Client: My target is a lipocalin-like domain-containing protein from Muribaculaceae. The site is mostly beta strands with adjoining loops, where hydrophobic side chains lie among polar and charged ones. How does a helical minibinder cover the oily parts while satisfying the polar groups it buries?

The target sequence is: MKNFRISLLLLGSLAVASCSHLSKEARQIIGTYYNPELSQTEPVMQLRKDATCTVTAMKPGVLTYSVDGNWDVANDSLIIELTPGSIHFDGDSTLIGDIPTRVARKIISHNDFSLQLESGGVSYLFQRRNE

My starting binder is: MSEEFLEELYEAAKNGDVDKVLELLEKAKDDPVVSKLLDMLKDAVKKGDERKIGYAFDRILLTLQKKFKKGSPKKEADAAEVFAKKAEKYEKKQ

Modelled complex:
Amino acid sequence: MKNFRISLLLLGSLAVASCSHLSKEARQIIGTYYNPELSQTEPVMQLRKDATCTVTAMKPGVLTYSVDGNWDVANDSLIIELTPGSIHFDGDSTLIGDIPTRVARKIISHNDFSLQLESGGVSYLFQRRNE
Amino acid sequence: MSEEFLEELYEAAKNGDVDKVLELLEKAKDDPVVSKLLDMLKDAVKKGDERKIGYAFDRILLTLQKKFKKGSPKKEADAAEVFAKKAEKYEKKQ
């Protein structure tokens, strides 16, 4: 139990978070991202120009939770450093699992309308909206 | 093999030929994911919603790429962007 609490509260590197200056590659994907199959109105990821972000997980009708963090792009990957203490939820919080402090996803492609990420051989396509 | 279908689809999309794109995608409706996404695409085209058109078509291309194990994510993203920009005007020109 103490080891899980230490791991959950792991203060990962905030090097990306300490730099409010996004890389050139990251500036190309600033935006608000949706999965319309989960919600037409709630974004799943907000990637902001000040290098902050919010990531939202949804199980419709059961649980929604959001975690704030910082982000950048490095080596063709989206890197997100999450702040677990920033979590906000609506629904059954007993369903919230361990929140990683660092998430990395390979950027496969992007355009004005979509962002395609990949992790572990699984592709994720998100609808891009301005602001 | 499905390479000819995808090439025909890409060509129609590059030309902004909405009717041809929809006709081709009707042939893939046996896949329930494609069927649902095609409904989304048709609604987005009717509303002239460029961003939804681009997303829906991009999702369809990703689904077909995985099903057929063919295609390039970059080419698909580019095709979706071109198609959305041209298809957004489709209802305005009707």

Consultant: Every structure and effect on binding that I describe is a computational judgement of a modelled interface, with nothing measured. At the start, the binder's helix 4 lays Tyr55 against target Pro36, Leu125, Phe126 and Gln127, while helix 5 runs past target Ile108 and Asn111 to Phe113. Each variant is compared with the parent sequence, meaning the best design up to that point.

Client: Is the D58Y+R59H variant predicted to be the better binder?

Consultant: No, it is predicted to be far worse. In helix 4, Asp58 hydrogen-bonds to target Asn111 and Ser114, while Arg59 forms a salt bridge with target Glu37 and rests on Leu125. The variant cannot be placed reliably. Either mutation could be responsible.

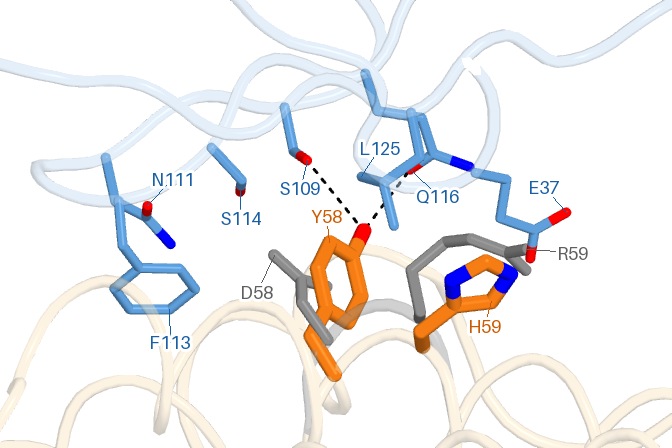
D58Y+R59H near target Glu37, Asn111, Ser114 and Leu125, with old side chains gray, new ones orange and target residues blue. These views use one predicted model apiece and draw its polar contacts as dashes; the text goes by what most predictions agree on, which may be fewer bonds.

Client: Tell me if E50K compromises binding.

Consultant: No, predicted binding is intact, and the parent stays. Lys50 lies against target Phe113 as Glu50 did, perhaps through the carbon stem they share. Elsewhere, binder Tyr55 gains a hydrogen bond to target Glu37, and binder Asp58 loses its bond to Asn111.

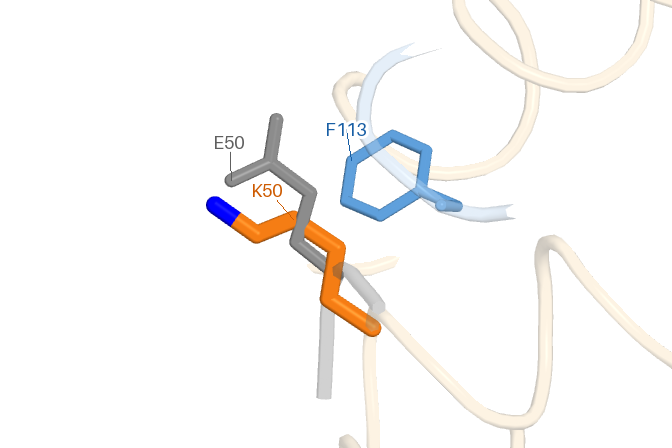
E50K beside target Phe113.

Client: Following Y55H, how does the binder compare with the parent sequence?

Consultant: It is predicted to bind worse. Tyr55 spans the target patch from Pro36 to Gln127, and with histidine the binding arrangement becomes uncertain. A smaller, more polar ring probably covers that largely hydrophobic surface less well.

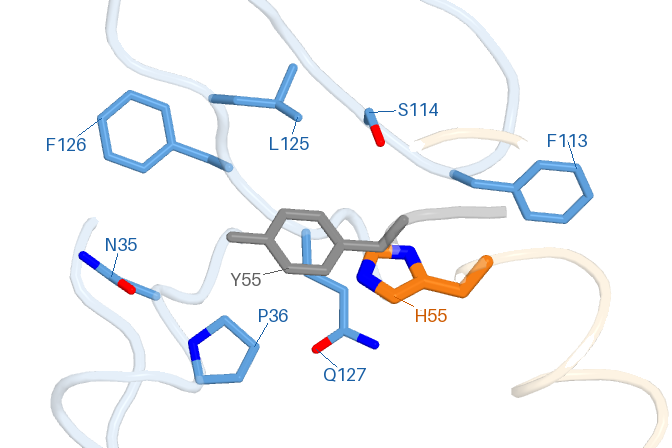
Y55H laid onto the parent's pose, near target Pro36, Leu125, Phe126 and Gln127.

Client: Imagine a version that differs only by D58Y+L62Y. How would its affinity compare?

Consultant: Its predicted affinity is far lower. Leu62, also in helix 4, only grazes target Gln116, Ser123 and Leu125, while Asp58 bonds to Asn111 and Ser114. No dependable complex emerges. Both variants with Tyr58 fare badly, casting suspicion on a bulky ring in that polar spot, though neither isolates it.

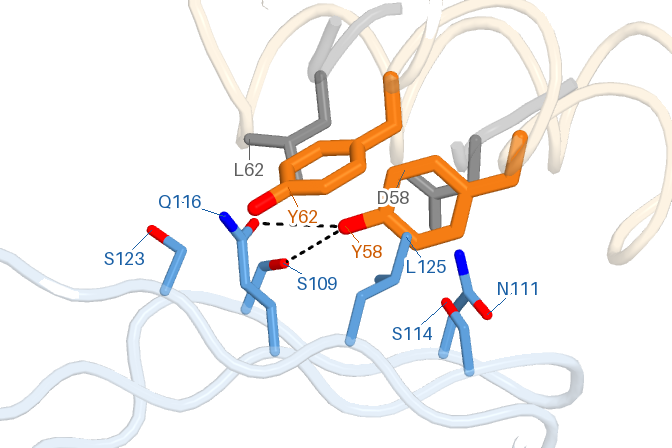
D58Y+L62Y near target Asn111, Ser114, Gln116, Ser123 and Leu125.

Client: Does K52A compromise recognition of the target?

Consultant: No, predicted recognition is about the same, so the parent stays. Lysine and alanine alike just brush target Gln127, suggesting that the long side chain contributes little. Binder Arg51 gains contacts with target Gln127 and Arg129, and Tyr55 bonds to Glu37, while Asp58 lets go of Asn111.

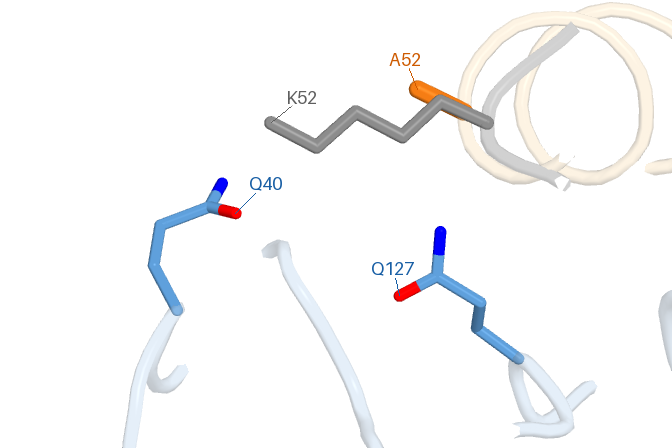
K52A near target Gln40 and Gln127.

Client: Is L62Y alone predicted to give the better binder?

Consultant: Yes, predicted far better, and it becomes the parent sequence. Where leucine hardly reached, tyrosine settles against target Gln116, Ser123 and Leu125, and hydrogen-bonds to both the side chain and backbone of Ser123. A ring tipped with a hydroxyl seems well suited to this mixed surface. Binder Arg59 also gains a bond to the Leu125 backbone, although Tyr55 loses contact with Leu125 and Phe126. This points to D58Y as the liability in the earlier pair.

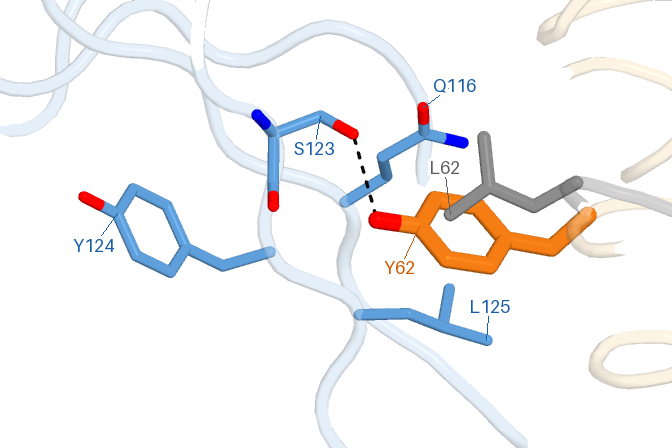
L62Y with target Gln116, Ser123, Tyr124 and Leu125.

Client: Tell me if R59Q compromises binding.

Consultant: Yes, predicted binding is severely compromised. In this parent, Arg59 pairs with target Glu37, lies on Leu125 and bonds to its backbone. With glutamine there is no trustworthy placement. It can still form hydrogen bonds, but may lack the necessary reach or charge.

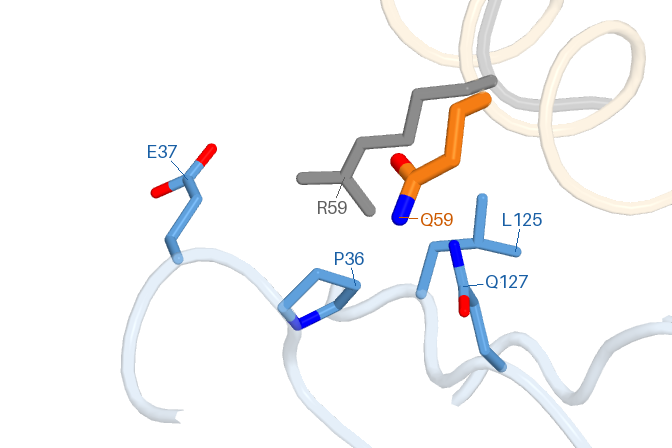
R59Q near target Pro36, Glu37, Leu125 and Gln127.

Client: Following A77H, how does binding compare with the parent's?

Consultant: It is predicted to be much weaker. Ala77, in helix 5, sits against target Asn111 and hydrogen-bonds to it through its own backbone. Histidine keeps that bond, touches Ser109 and His110, and adds bonds to Asn111, Ser114 and Gln116. These extra contacts do not explain the result. Possibly the ring crowds a close approach that suits alanine.

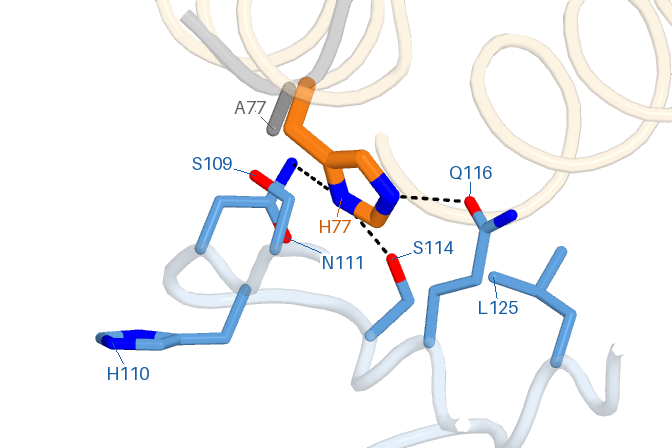
A77H among target Ser109, His110, Asn111, Ser114 and Gln116.

Client: Imagine a version with only E50Q. How would its affinity compare?

Consultant: The computed affinity is far lower, and the binder's position becomes uncertain. Glu50 simply leans on target Phe113, which glutamine ought to manage too. Since lysine was tolerated in the starting design, a need for negative charge is a poor explanation. The contacts leave this one unresolved.

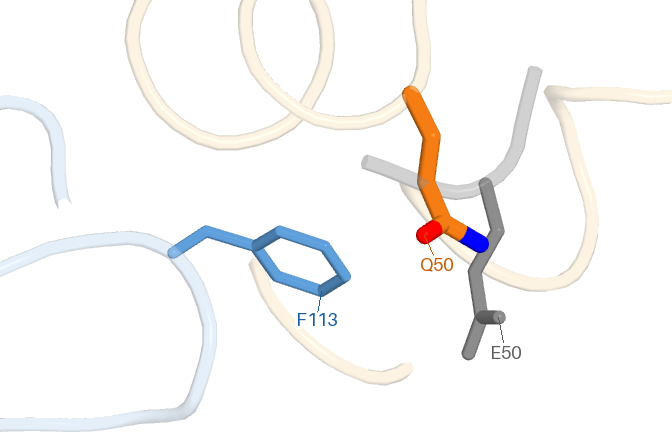
E50Q beside target Phe113.

Client: Does Y62I compromise recognition?

Consultant: Yes, predicted recognition suffers greatly. Isoleucine still touches target Gln116 and Leu125 but loses all contact with Ser123. Binder Tyr55 regains Leu125 and Phe126, while Asp58 loses its bond to Asn111 and Arg59 its bond to the Leu125 backbone. With both leucine and isoleucine trailing tyrosine, hydrophobicity alone appears insufficient here.

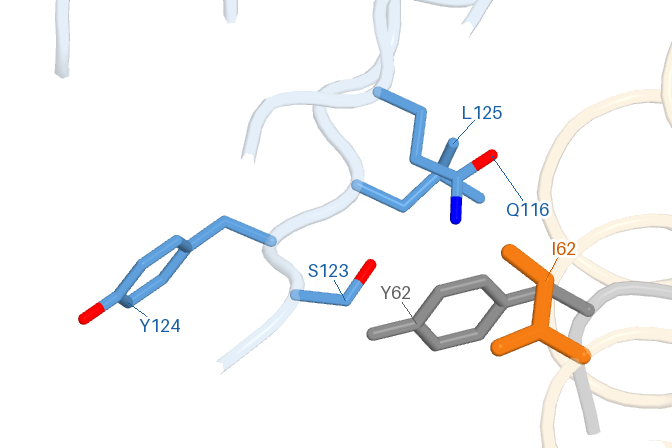
Y62I with target Gln116, Ser123, Tyr124 and Leu125.

Client: Is the G54M variant predicted to be the better binder?

Consultant: No, predicted far worse, with no convincing bound arrangement. Gly54, in helix 4, makes only glancing contact with target Phe113. That might look like a gap for methionine to fill, but the absence of a side chain may be what lets the helix lie so close.

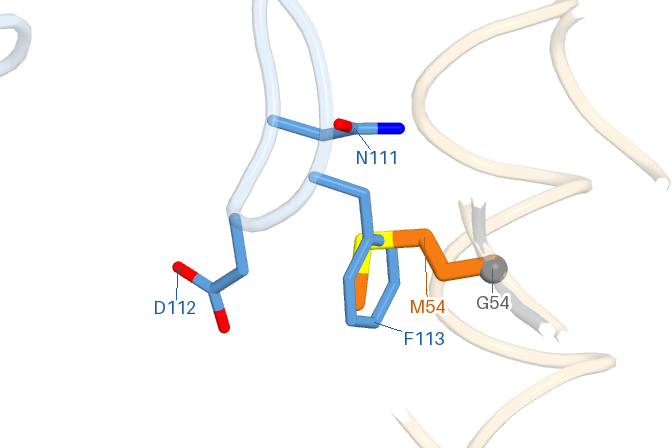
G54M laid onto the parent's pose, near target Asn111, Asp112 and Phe113.

Client: Tell me if R59H by itself compromises binding.

Consultant: Yes, the predicted loss is large, even with Asp58 retained. Arginine's contacts with target Glu37 and Leu125 give way to an unsettled complex. Histidine is shorter and mostly uncharged at neutral pH, so it probably shares glutamine's shortcomings.

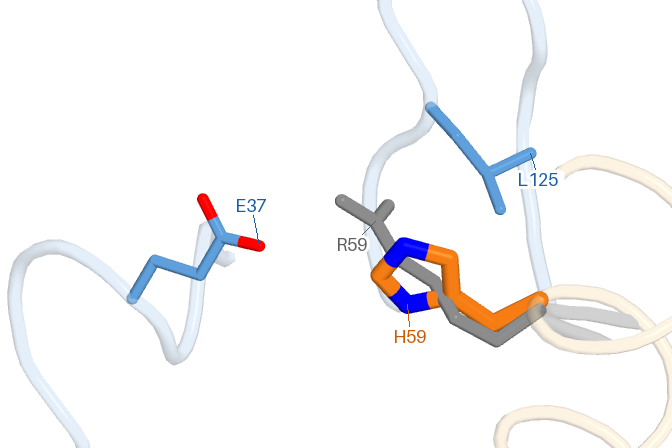
R59H near target Glu37 and Leu125.

Client: Following E81Y, how does the binder compare with the parent?

Consultant: It is expected to bind far worse. Glu81, in helix 5, rests against target Asn111 and Phe113 and hydrogen-bonds to the Asp112 backbone, despite sitting near that residue's negative charge. Tyrosine removes the like charge, yet the variant finds no reliable seat. The backbone bond and a slimmer shape may matter more than the repulsion.

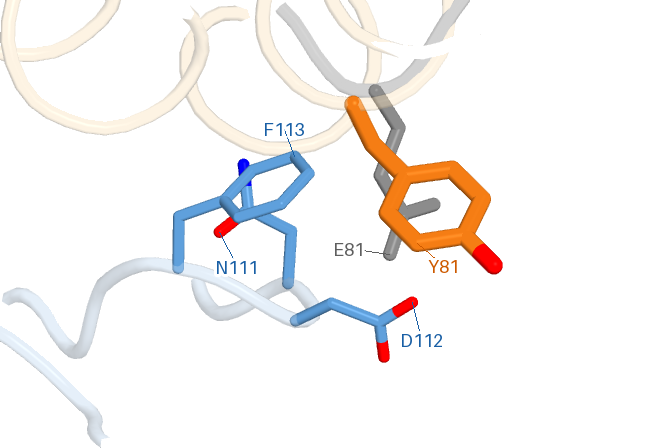
E81Y laid onto the parent's pose, near target Asn111, Asp112 and Phe113.

Client: Imagine changing only R59N. How would affinity compare?

Consultant: Predicted affinity is far lower, again without a dependable placement. Asparagine is short and neutral, and is unlikely to span target Leu125 and Glu37 as arginine does. Every replacement tried here sacrifices both length and charge, so their roles cannot be separated.

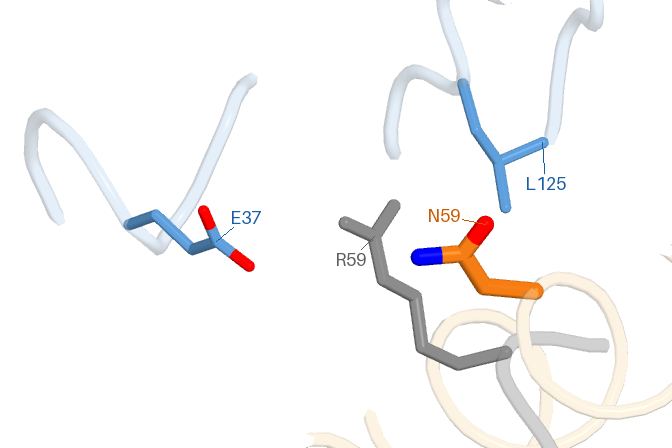
R59N near target Glu37 and Leu125.

Client: Does R51N compromise recognition?

Consultant: Yes, heavily, according to the prediction. From helix 4, Arg51 bonds to the backbones of target Asp112 and Arg128 and lies against Phe113, Arg129 and Asn130. Asparagine keeps Phe113 and the Arg128 bond and adds a bond to Gln127, but gives up Asp112, Arg129 and Asn130. Binder Arg59 also loses its bond to the Leu125 backbone. Arginine's length probably lets it tie these separate target segments together.

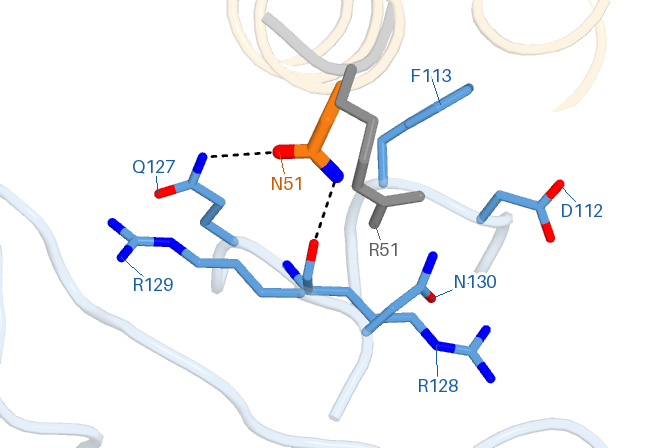
R51N with target Asp112, Phe113 and Gln127 through Asn130.

Client: Is the M40R+A80T variant predicted to be the better binder?

Consultant: Yes, predicted better, and both mutations enter the parent sequence. In helix 5, Ala80 only skimmed target Asn111 and Phe113, whereas the slightly larger threonine sits against Phe113. Position 40, in helix 3, makes no lasting contact as either residue. Binder Tyr55 gains Phe113 and a bond to the Arg128 backbone but leaves Pro36, while Glu50 slips off Phe113 and Asp58 fits less closely against Ser114. Threonine offers the more visible explanation, but neither mutation is tested alone.

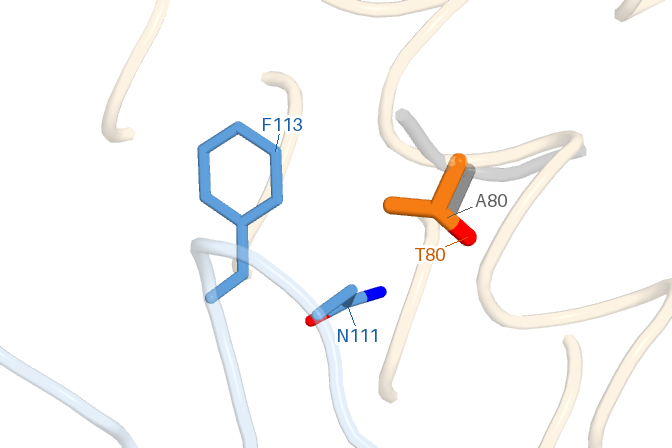
A80T beside target Asn111 and Phe113.

Client: Tell me if T63Y compromises binding.

Consultant: It doesn't; it strengthens predicted binding and is carried forward. Neither threonine nor tyrosine at this helix 4 position touches the target consistently, so any effect is presumably indirect. Binder Arg40 now forms a salt bridge with target Glu37, Glu50 returns to Phe113, and Tyr55 returns to Pro36. Tyr55 gives up Phe113 and Arg128, and Arg59 loses its bond to the Leu125 backbone.

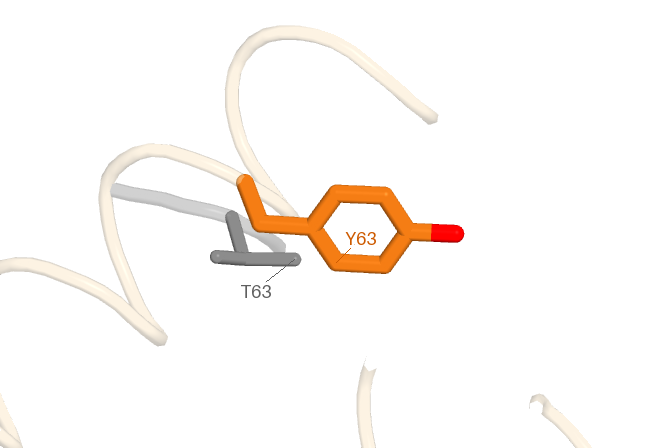
T63Y, with no target residue close enough to be drawn.

Client: Following R40M+E81F, how does the binder compare with the parent?

Consultant: It is predicted to bind far worse, with no credible docking arrangement, so the parent stays. The mutations remove Arg40's salt bridge to target Glu37 and Glu81's bond to the Asp112 backbone. The outcome echoes E81Y, but either change could contribute.

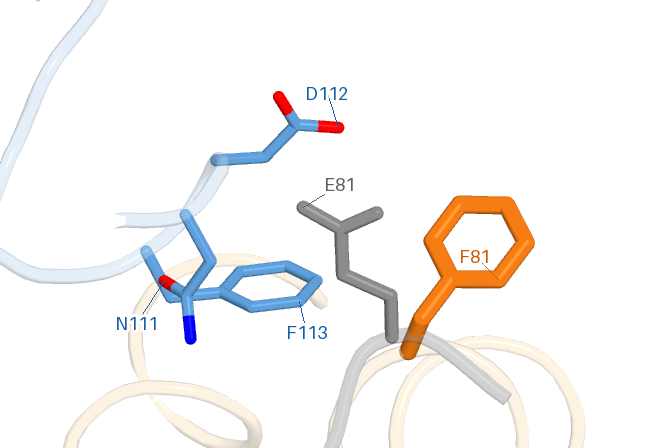
E81F near target Asn111, Asp112 and Phe113.

Client: Which design comes out best overall?

Consultant: The one carrying M40R+L62Y+T63Y+A80T. It is predicted to bind far better than the start, with a confidently modelled interface.

Its sequence is: MSEEFLEELYEAAKNGDVDKVLELLEKAKDDPVVSKLLDRLKDAVKKGDERKIGYAFDRILYYLQKKFKKGSPKKEADATEVFAKKAEKYEKKQ

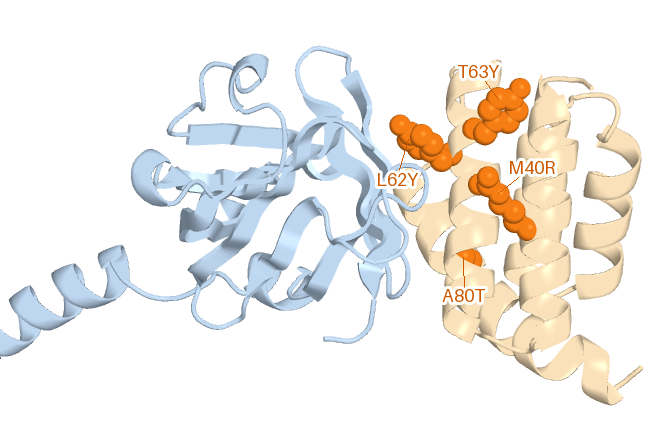
The final complex, with the target pale blue, the binder pale orange and side chains that differ from the start as orange spheres.

Client: So what does this target want from a binder?

Consultant: The predictions favor a helix 4 that combines broad rings with polar anchors. Tyr62 covers target Gln116 and Ser123 through Leu125 while hydrogen-bonding to Ser123, and Tyr55 covers Pro36, Leu125 and Gln127. Asp58 supplies a compact partner for Asn111 and Ser114. Long arginines are favored at 51, reaching the Asp112 and Arg128 backbones, and at 59, lying on Leu125. In the final model, target Glu37 pairs with Arg40 instead of Arg59, so that salt bridge may not be Arg59's whole value.

On helix 5, they favor a small Ala77 against target Asn111 and Glu81 at the Asp112 backbone, with Thr80 and Ala84 against Phe113. Tyr63 appears to help indirectly.

They disfavor bulk at 54, 77 and probably 58, aromatic rings at 81, shorter side chains at 51, 55 and 59, aliphatic ones at 62 and, for unclear reasons, glutamine at 50. Extra contacts or the removal of a like charge do not guarantee better predicted binding here.